The starting design is a nanobody, a single antibody domain with three binding loops (CDR1, CDR2 and CDR3) on a supporting framework. Its target is a transcriptional regulator from Azospirillum sp., possibly just one domain of that protein, and at the outset the model cannot place the nanobody on it with confidence. Every structure and every effect on binding described here is computed, not measured.

The target sequence is: MKDEALSMAISKAGGVTRLAEALGITTEAVYQWERCPQRRVLAVVAATGGKVKAYQLRPDLYPAPAPRKRRAPLDTPKQQSAQP

The starting nanobody sequence is: QVQLQESGGGLVQAGGSLRLSCAASGGTESVPIYGWFRQAPGKEREFVAASFWGGMITYYADSVRGRFTISRDNAKNTVYLEMNSLKPEDTAVYYCAAFQTKYFLKPEGEDEDFWGQGTQVTVSS

The two are predicted to dock like this:
């Protein structure tokens, strides 16, 4: 079962085929995703023209925006724990 | 190993233009995906524009479509963001990003993201 945010991102990117072409992967790879892979999040965001956000695709890696007024950007993964 | 260095930010009046540059060095011979993101005070970092496969496919945020143009100079390994008709809402730190992928080997776990240090763009009214 495909994650709702991923389904939205595929739609906003113009479909599975177009997203796969943009990322340089097979349509089969995209079809098998249940949720956006960790290392594809920002490229997928870019492929949607920013209409789907990183925290929507992977809230476990990208926290939703907090009430602002104090801190550095939250759109950077909190655990920059060396994973490319 | 990819290193990104932005330049070209500054102060400009509304309606004006700037061109940002992002010089890429190090890493493998090519990075297929470059993008620009920006972050305004008190806001989350947001997507601006991206160039896939040397510009064969480009994407823009709705807020900048028609005003900004992303391009690449392959000889200089440099990505540009040409910003026209600037608005105060465009004020932000602009970051260049590179998304390296080894798609020929299809090793999903070996993709890397690289970021520049950011360059400030301030648009006064």
């Amino acid at each position: 079962m495909k994650d709702e945010a991923l389904s939205m991102a595929i739609s906003k990117a113009g479909g599975v085929t177009r997203l796969a072409e943009a990322l340089g992967i097979t349509t089969e790879a995209v079809y098998q995703w249940e949720r956006c892979p960790q290392r594809r999040v920002l490229a997928v965001v870019a492929a949607t023209g920013g209409k789907v956000k990183a925290y929507q695709l992977r809230p476990d890696l990208y926290p939703a925006p907090a009430p602002r007024k104090r801190r550095a950007p939250l759109d950077t993964p909190k655990q920059q724990s060396a994973q490319p | 190993q990819v290193q990104l260095q932005e330049s070209g930010g500054g102060l400009v009046q509304a309606g004006g233009s700037l061109r940002l540059s992002c010089a890429a060095s190090g890493g493998t011979e090519s990075v297929p995906i470059y993008g620009w993101f920006r972050q305004a005070p008190g806001k989350e970092r947001e997507f601006v524009a991206a160039s896939f496969w040397g510009g064969m496919i480009t994407y823009y945020a709705d807020s900048v479509r028609g005003r900004f143009t992303i391009s690449r100079d392959n000889a200089k390994n440099t990505v540009y963001l040409e910003m026209n008709s600037l608005k105060p809402e465009d004020t932000a730190v602009y970051y260049c990003a590179a998304f390296q992928t080894k798609y020929f080997l299809k090793p999903e776990g070996e993709d890397e993201d690289f970021w520049g240090q950011g360059t400030q763009v301030t648009v006064s009214s």

Residues are numbered consecutively along each chain, rather than by an antibody convention. Each trial makes a mutation in the baseline, meaning the best design so far, and is judged against it.

What happens when D111I replaces an acidic residue in the nanobody's CDR3 with a branched hydrophobic one? The modelled interface deteriorates, and the baseline keeps D111. The mutation removes a negative charge and adds nonpolar surface, but neither version has a reliable position on the target. There are therefore no trustworthy contacts from which to explain the loss.

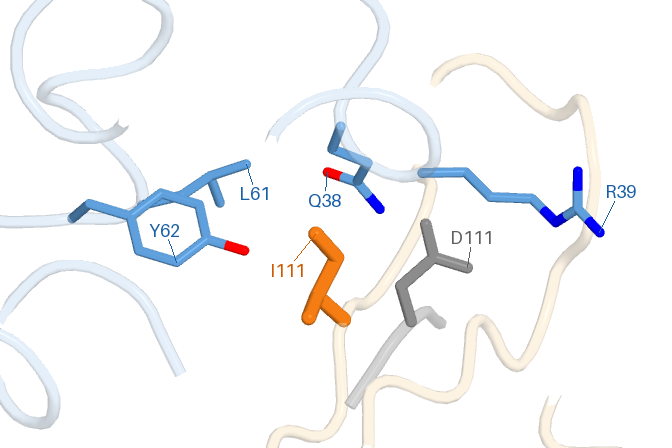
D111I is shown with target residues Q38, R39, L61 and Y62, with the old side chain in gray, the new one in orange and the target's residues in blue, as in all the close-ups. Here and below, any dashes link polar atoms that lie close in one sampled model; the text goes by what most predictions agree on, which may be fewer bonds.

How does the design respond to W53K, which exchanges a tryptophan in CDR2 for lysine? This mutation is predicted to weaken binding and is dropped. A broad aromatic ring gives way to a flexible, positively charged chain, a major change in both shape and chemistry. With the placement uncertain before and after, it is unclear which of these matters.

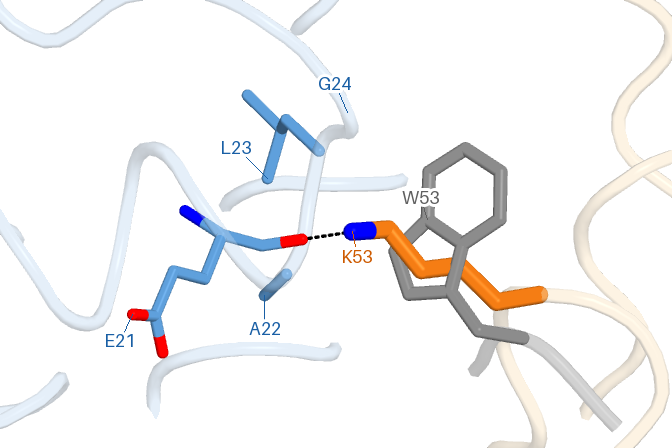
W53K is shown with target residues E21, A22, L23 and G24.

What about W53F, which puts a smaller aromatic ring at the same position? It is expected to hurt, so W53 stays. Phenylalanine keeps the flat, hydrophobic character of tryptophan but has less surface and no ring NH to donate a hydrogen bond. Since lysine also loses, tryptophan's size or its NH may be useful, though the model offers no dependable binding geometry to confirm this.

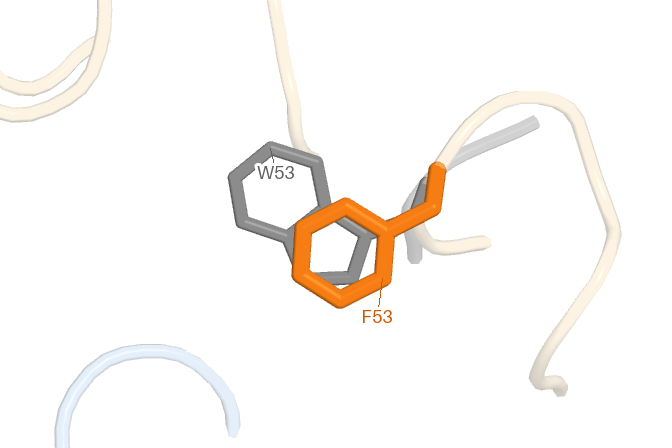
W53F is shown in close-up, with no target residue near enough to be drawn.

Next door in CDR2, what is the effect of F52V? By the model, the variant is less likely to bind, and the baseline is unchanged. Valine is hydrophobic like phenylalanine, but it is much shorter and branches close to the backbone. Lost reach is a possible cause, although neither design settles on the target clearly enough to show it.

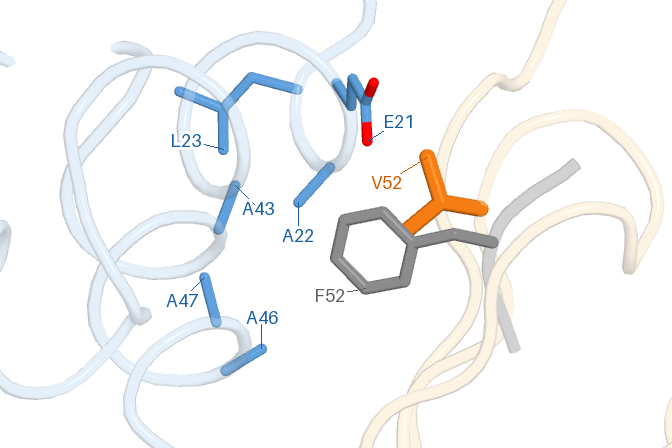
F52V is shown with target residues E21, A22, L23, A43, A46 and A47.

How does I57V, a shortening of another CDR2 side chain, fare? The modelled interface gets worse, and the mutation is set aside. Valine is isoleucine less one carbon, so the position remains branched and nonpolar. The way the two proteins meet is still unresolved, and contacts cannot account for the result.

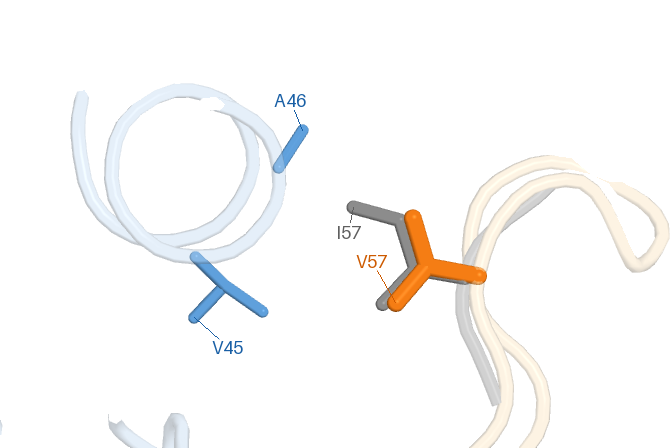
I57V is shown with target residues V45 and A46.

Back in CDR3, what does D111W do? The model predicts weaker binding, and aspartate remains. Both replacements tried here, isoleucine and tryptophan, trade a small charged group for a larger hydrophobic one. That suggests the position prefers something small or acidic, but without a credible model of the complex the inference is tentative.

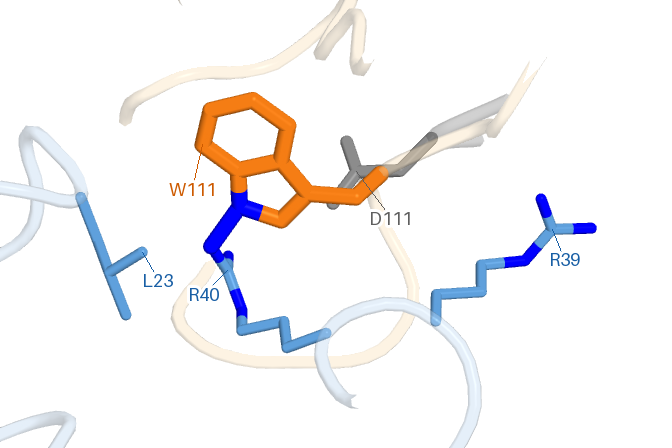
D111W is shown with target residues L23, R39 and R40.

What follows from T101W, which swaps a small polar residue in CDR3 for tryptophan? The design becomes less likely to bind, according to the model, and T101 is retained. A large ring can add a lot of buried surface, provided there is a place that fits it. Here the nanobody's position stays undefined, so no particular clash or lost contact can be blamed.

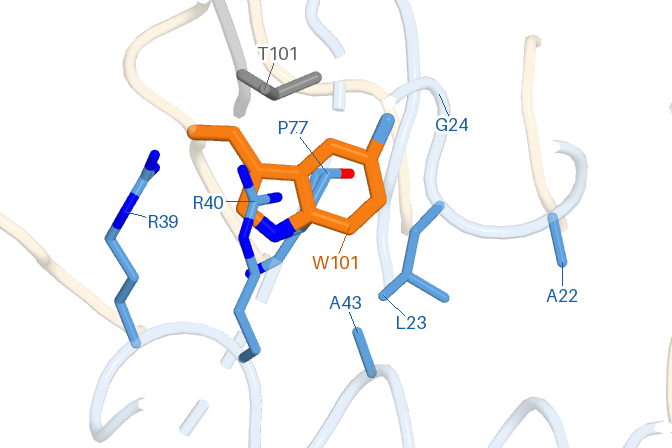
T101W is shown with target residues A22, L23, G24, R39, R40, A43 and P77.

Further along CDR3, how does K106M turn out? It is expected to hurt binding and is not carried forward. Methionine is long and flexible like lysine but has no charge. The charge might matter to the loop itself or to its approach to the target, and the uncertain placement of both designs leaves this open.

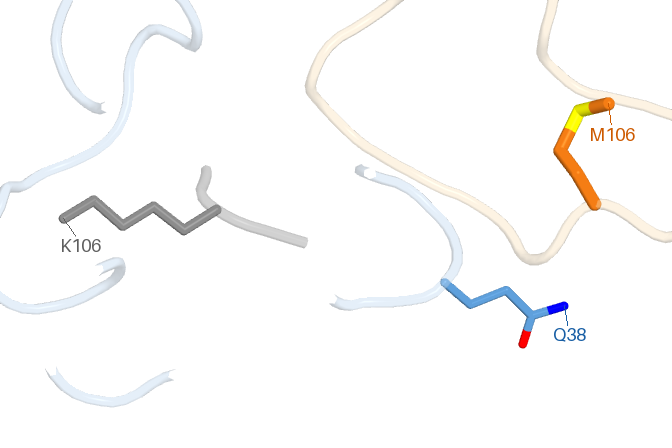
K106M is shown with target residue Q38.

In CDR1, what is the result of P32F? The modelled interface deteriorates, leaving the starting design as the baseline. Proline restricts the backbone, so replacing it with phenylalanine can loosen a loop as well as add bulk. Either could be costly, but neither design yields contacts reliable enough to say.

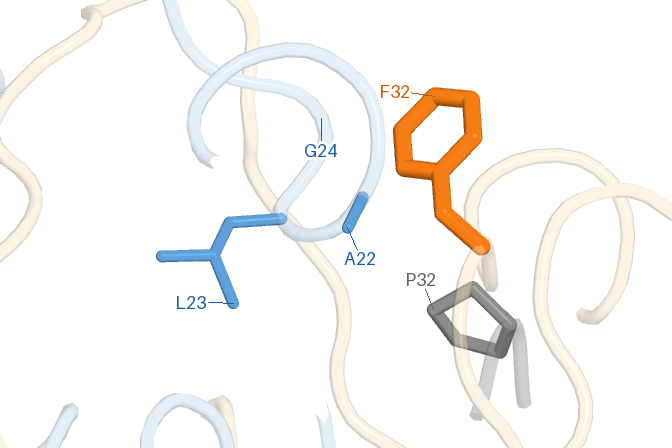
P32F is shown with target residues A22, L23 and G24.

What happens when I57R places an arginine in CDR2? Binding is predicted to strengthen greatly, and this design becomes the baseline. With I57 the model could not settle on an arrangement, and with R57 it can. The arginine forms a salt bridge with the target's E21 and rests against its A22, both in a helix.

Arginine suits such a spot because it combines a nonpolar stem, which can lie over a small alanine, with a positive tip that can reach an acidic neighbor. Isoleucine and valine offer neither that length nor that charge. The gain probably reflects the whole interface falling into place, so it should not all be assigned to the salt bridge.

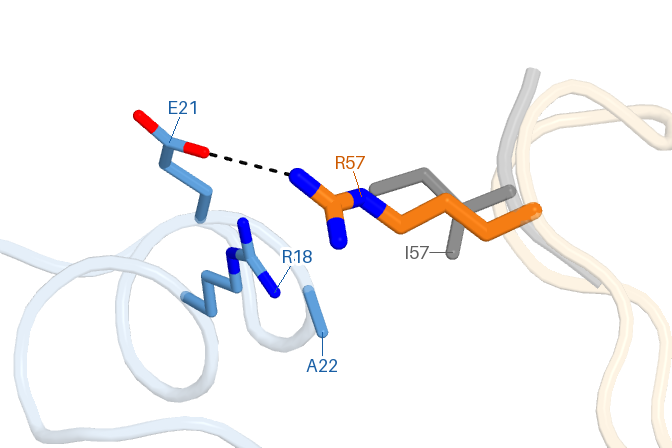
I57R is shown with target residues R18, E21 and A22.

With R57 in place, how does F99L in CDR3 compare? The modelled interface improves, and L99 joins the baseline. Phenylalanine lies against the target's L42 and A43, and leucine meets the same helical residues. The contacts that change are just along the loop, where the nanobody's Q100 gains a hydrogen bond to the target's R40 and its T101 loses a backbone hydrogen bond to that arginine.

A reasonable inference is that leucine covers this hydrophobic patch adequately while letting the loop sit a little differently. A mutation can thus matter through its neighbors even when its own partners stay the same.

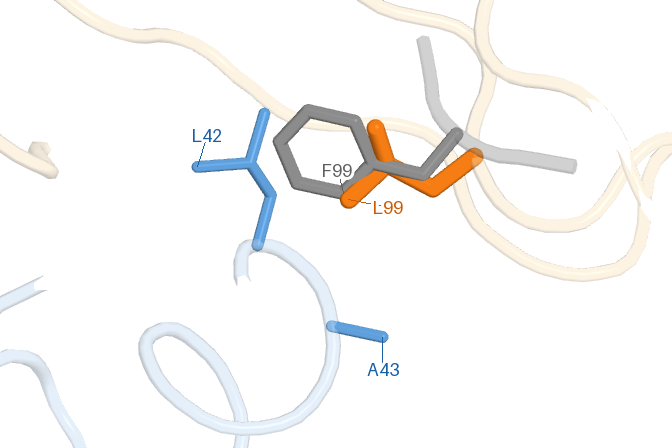
F99L is shown with target residues L42 and A43.

Returning to CDR2, what does the similar substitution F52L do? It is predicted to weaken binding sharply, so F52 is kept. In the baseline, the phenylalanine ring lies across the target's A22 and A46. With leucine, the model no longer finds a dependable position for the nanobody.

Alanines have very short side chains, so the binder has to supply most of the bulk that closes the gap over them. A broad, flat ring appears to do this better than leucine. The same exchange that is favored at position 99 is heavily penalized here, which shows how much a substitution depends on its surroundings.

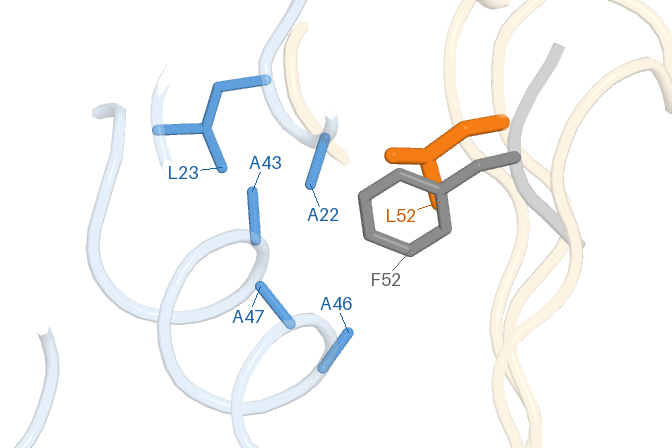
F52L is shown with target residues A22, L23, A43, A46 and A47.

What is the effect of R57K, which exchanges one positive side chain for another? Predicted binding is essentially unchanged, and the baseline keeps R57. Arginine pairs with the target's E21 and touches A22, but it also sits near the target's R18, which carries the same charge. Lysine keeps the A22 contact and has neither the salt bridge nor the close approach to R18, and the nanobody shifts on the target.

Losing an attraction and a repulsion together may roughly cancel out. In any case, the salt bridge is not essential in the model. What arginine and lysine share, and isoleucine and valine lack, is a long, flexible chain with a positive end.

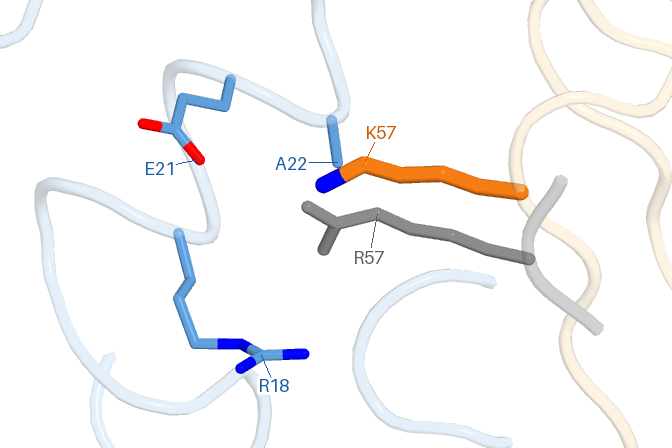
R57K is shown with target residues R18, E21 and A22.

How does G109A, which adds a methyl group in CDR3, affect the design? The model makes it more likely to bind, and A109 is carried into the baseline. Neither glycine nor alanine is in consistent contact with the target, so direct interactions do not explain the gain. Alanine allows fewer backbone conformations than glycine and may steady the loop, but that is a conjecture.

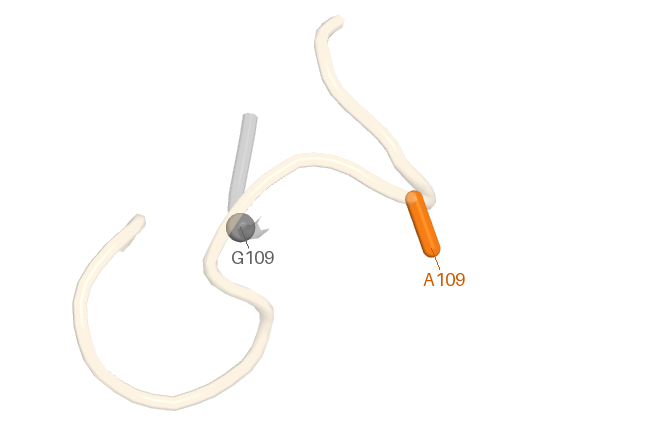
G109A is shown in close-up, with no target residue near enough to be drawn.

What comes of P32Y, which puts a tyrosine in CDR1? It is expected to hurt, and P32 stays. Proline has no lasting contact with the target, whereas tyrosine makes a hydrogen bond to the target's R40. The nanobody also moves, bringing its I33 and L99 against the target's A43, which L99 does not engage in the current baseline. Meanwhile the nanobody's Q100 loses its hydrogen bonds to R40 and to the backbone of the target's L23, along with its close fit against R40.

The new contacts seem to be poor compensation for displacing Q100. Phenylalanine also loses at this position in the starting design, so aromatic bulk or the removal of proline may be the shared problem.

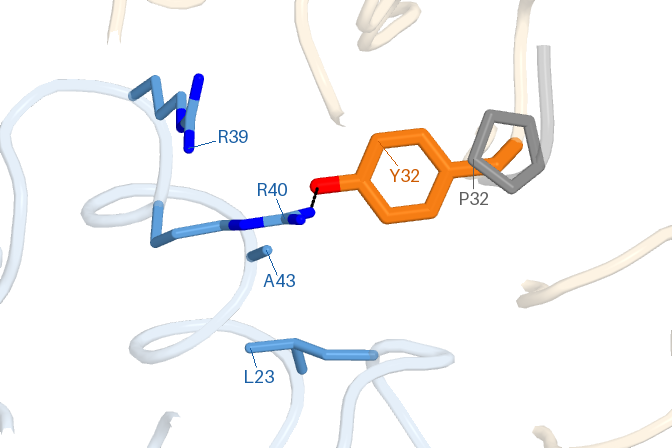
P32Y is shown with target residues L23, R39, R40 and A43.

How does F52I, with isoleucine in place of the CDR2 phenylalanine, perform? The modelled interface deteriorates severely, and the mutation is discarded. In this baseline, F52 spans the target's A22, A46 and A47, and with I52 the placement of the whole nanobody becomes uncertain. Valine, leucine and isoleucine have each done worse than phenylalanine here. Being hydrophobic is apparently not enough, and the ring's width and flatness probably let it bridge the two helical stretches.

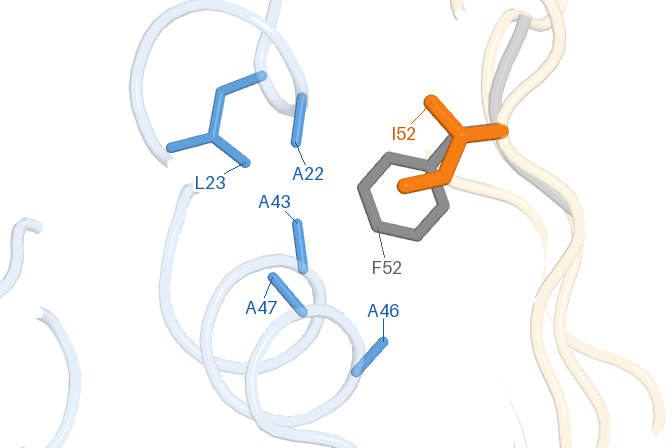
F52I is shown with target residues A22, L23, A43, A46 and A47.

What does L99V, a shortening of the CDR3 leucine, do? The variant is far less likely to bind, by the model, so L99 remains. Leucine sits firmly against the target's L42, while valine only grazes it, and the nanobody shifts. Its W53 loses contact with the target's L23, and its Q100 loses the hydrogen bonds to the target's R40 and L23 backbone.

Valine seems too short to hold this part of the interface in place, and the effect spreads as far as CDR2. Of the three side chains tried at position 99, phenylalanine and leucine both reach L42, and leucine appears to do so with the best fit for the surrounding loop.

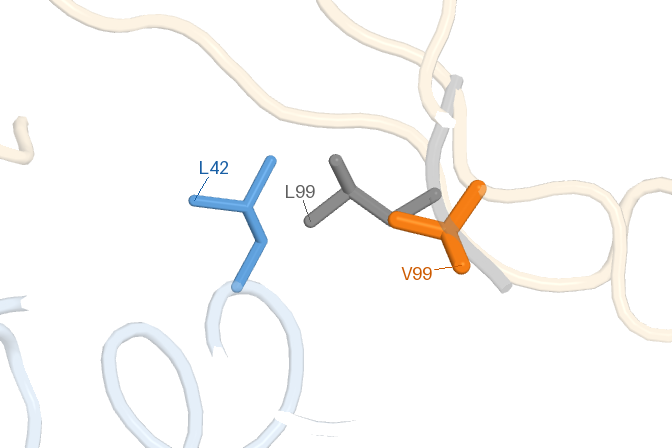
L99V is shown with target residue L42.

The best design overall is I57R/F99L/G109A. It is predicted to bind far better than the starting nanobody, and the model is confident about its interface.

Its sequence is: QVQLQESGGGLVQAGGSLRLSCAASGGTESVPIYGWFRQAPGKEREFVAASFWGGMRTYYADSVRGRFTISRDNAKNTVYLEMNSLKPEDTAVYYCAALQTKYFLKPEAEDEDFWGQGTQVTVSS

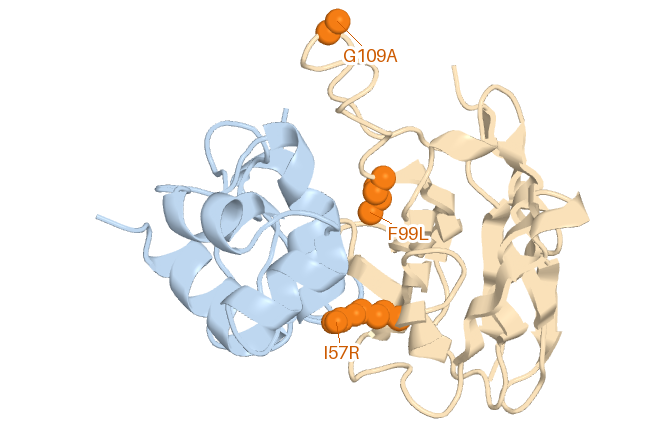
The whole final complex is shown with the target in pale blue, the nanobody in pale orange and the side chains that differ from the start as orange spheres.

For this target, the predictions favor a binder that covers a largely nonpolar helical surface, formed by the target's A22, L23, L42, A43, A46 and A47, and meets the charged residues around it. Over the alanines they favor the aromatic ring of the nanobody's F52, supported by Y59 on A46 and A47 and by framework F47 on A46 and the loop glycines G49 and G50. At position 99 they favor leucine, which joins framework F37 and W115 around the target's L42. Tryptophan is preferred at position 53, where it lies against the target's L23 and G24 and donates a hydrogen bond to the backbone of A22.

Among the polar positions, the model favors a long, positive side chain at 57, near the target's E21, with arginine and lysine about equal. The nanobody's Q100 links the target's L23 backbone to R40 and looks worth preserving, although it is never mutated directly. The nanobody's D111 rests against the target's R39, and its E44 against P65. Its D62 forms a salt bridge with the target's K51, despite the like charge of its own R65 nearby. Away from the contact surface, alanine is preferred to glycine at 109.

The predictions argue most strongly against aliphatic replacements for F52 and against shortening position 99 to valine. They also disfavor aromatic residues at 32 and, on the less certain evidence of the starting design, hydrophobic substitutions at 101, 106 and 111. Above all, they favor side chains whose shape and reach keep the existing contacts together, since a new hydrogen bond can cost more than it brings if it displaces the residues beside it.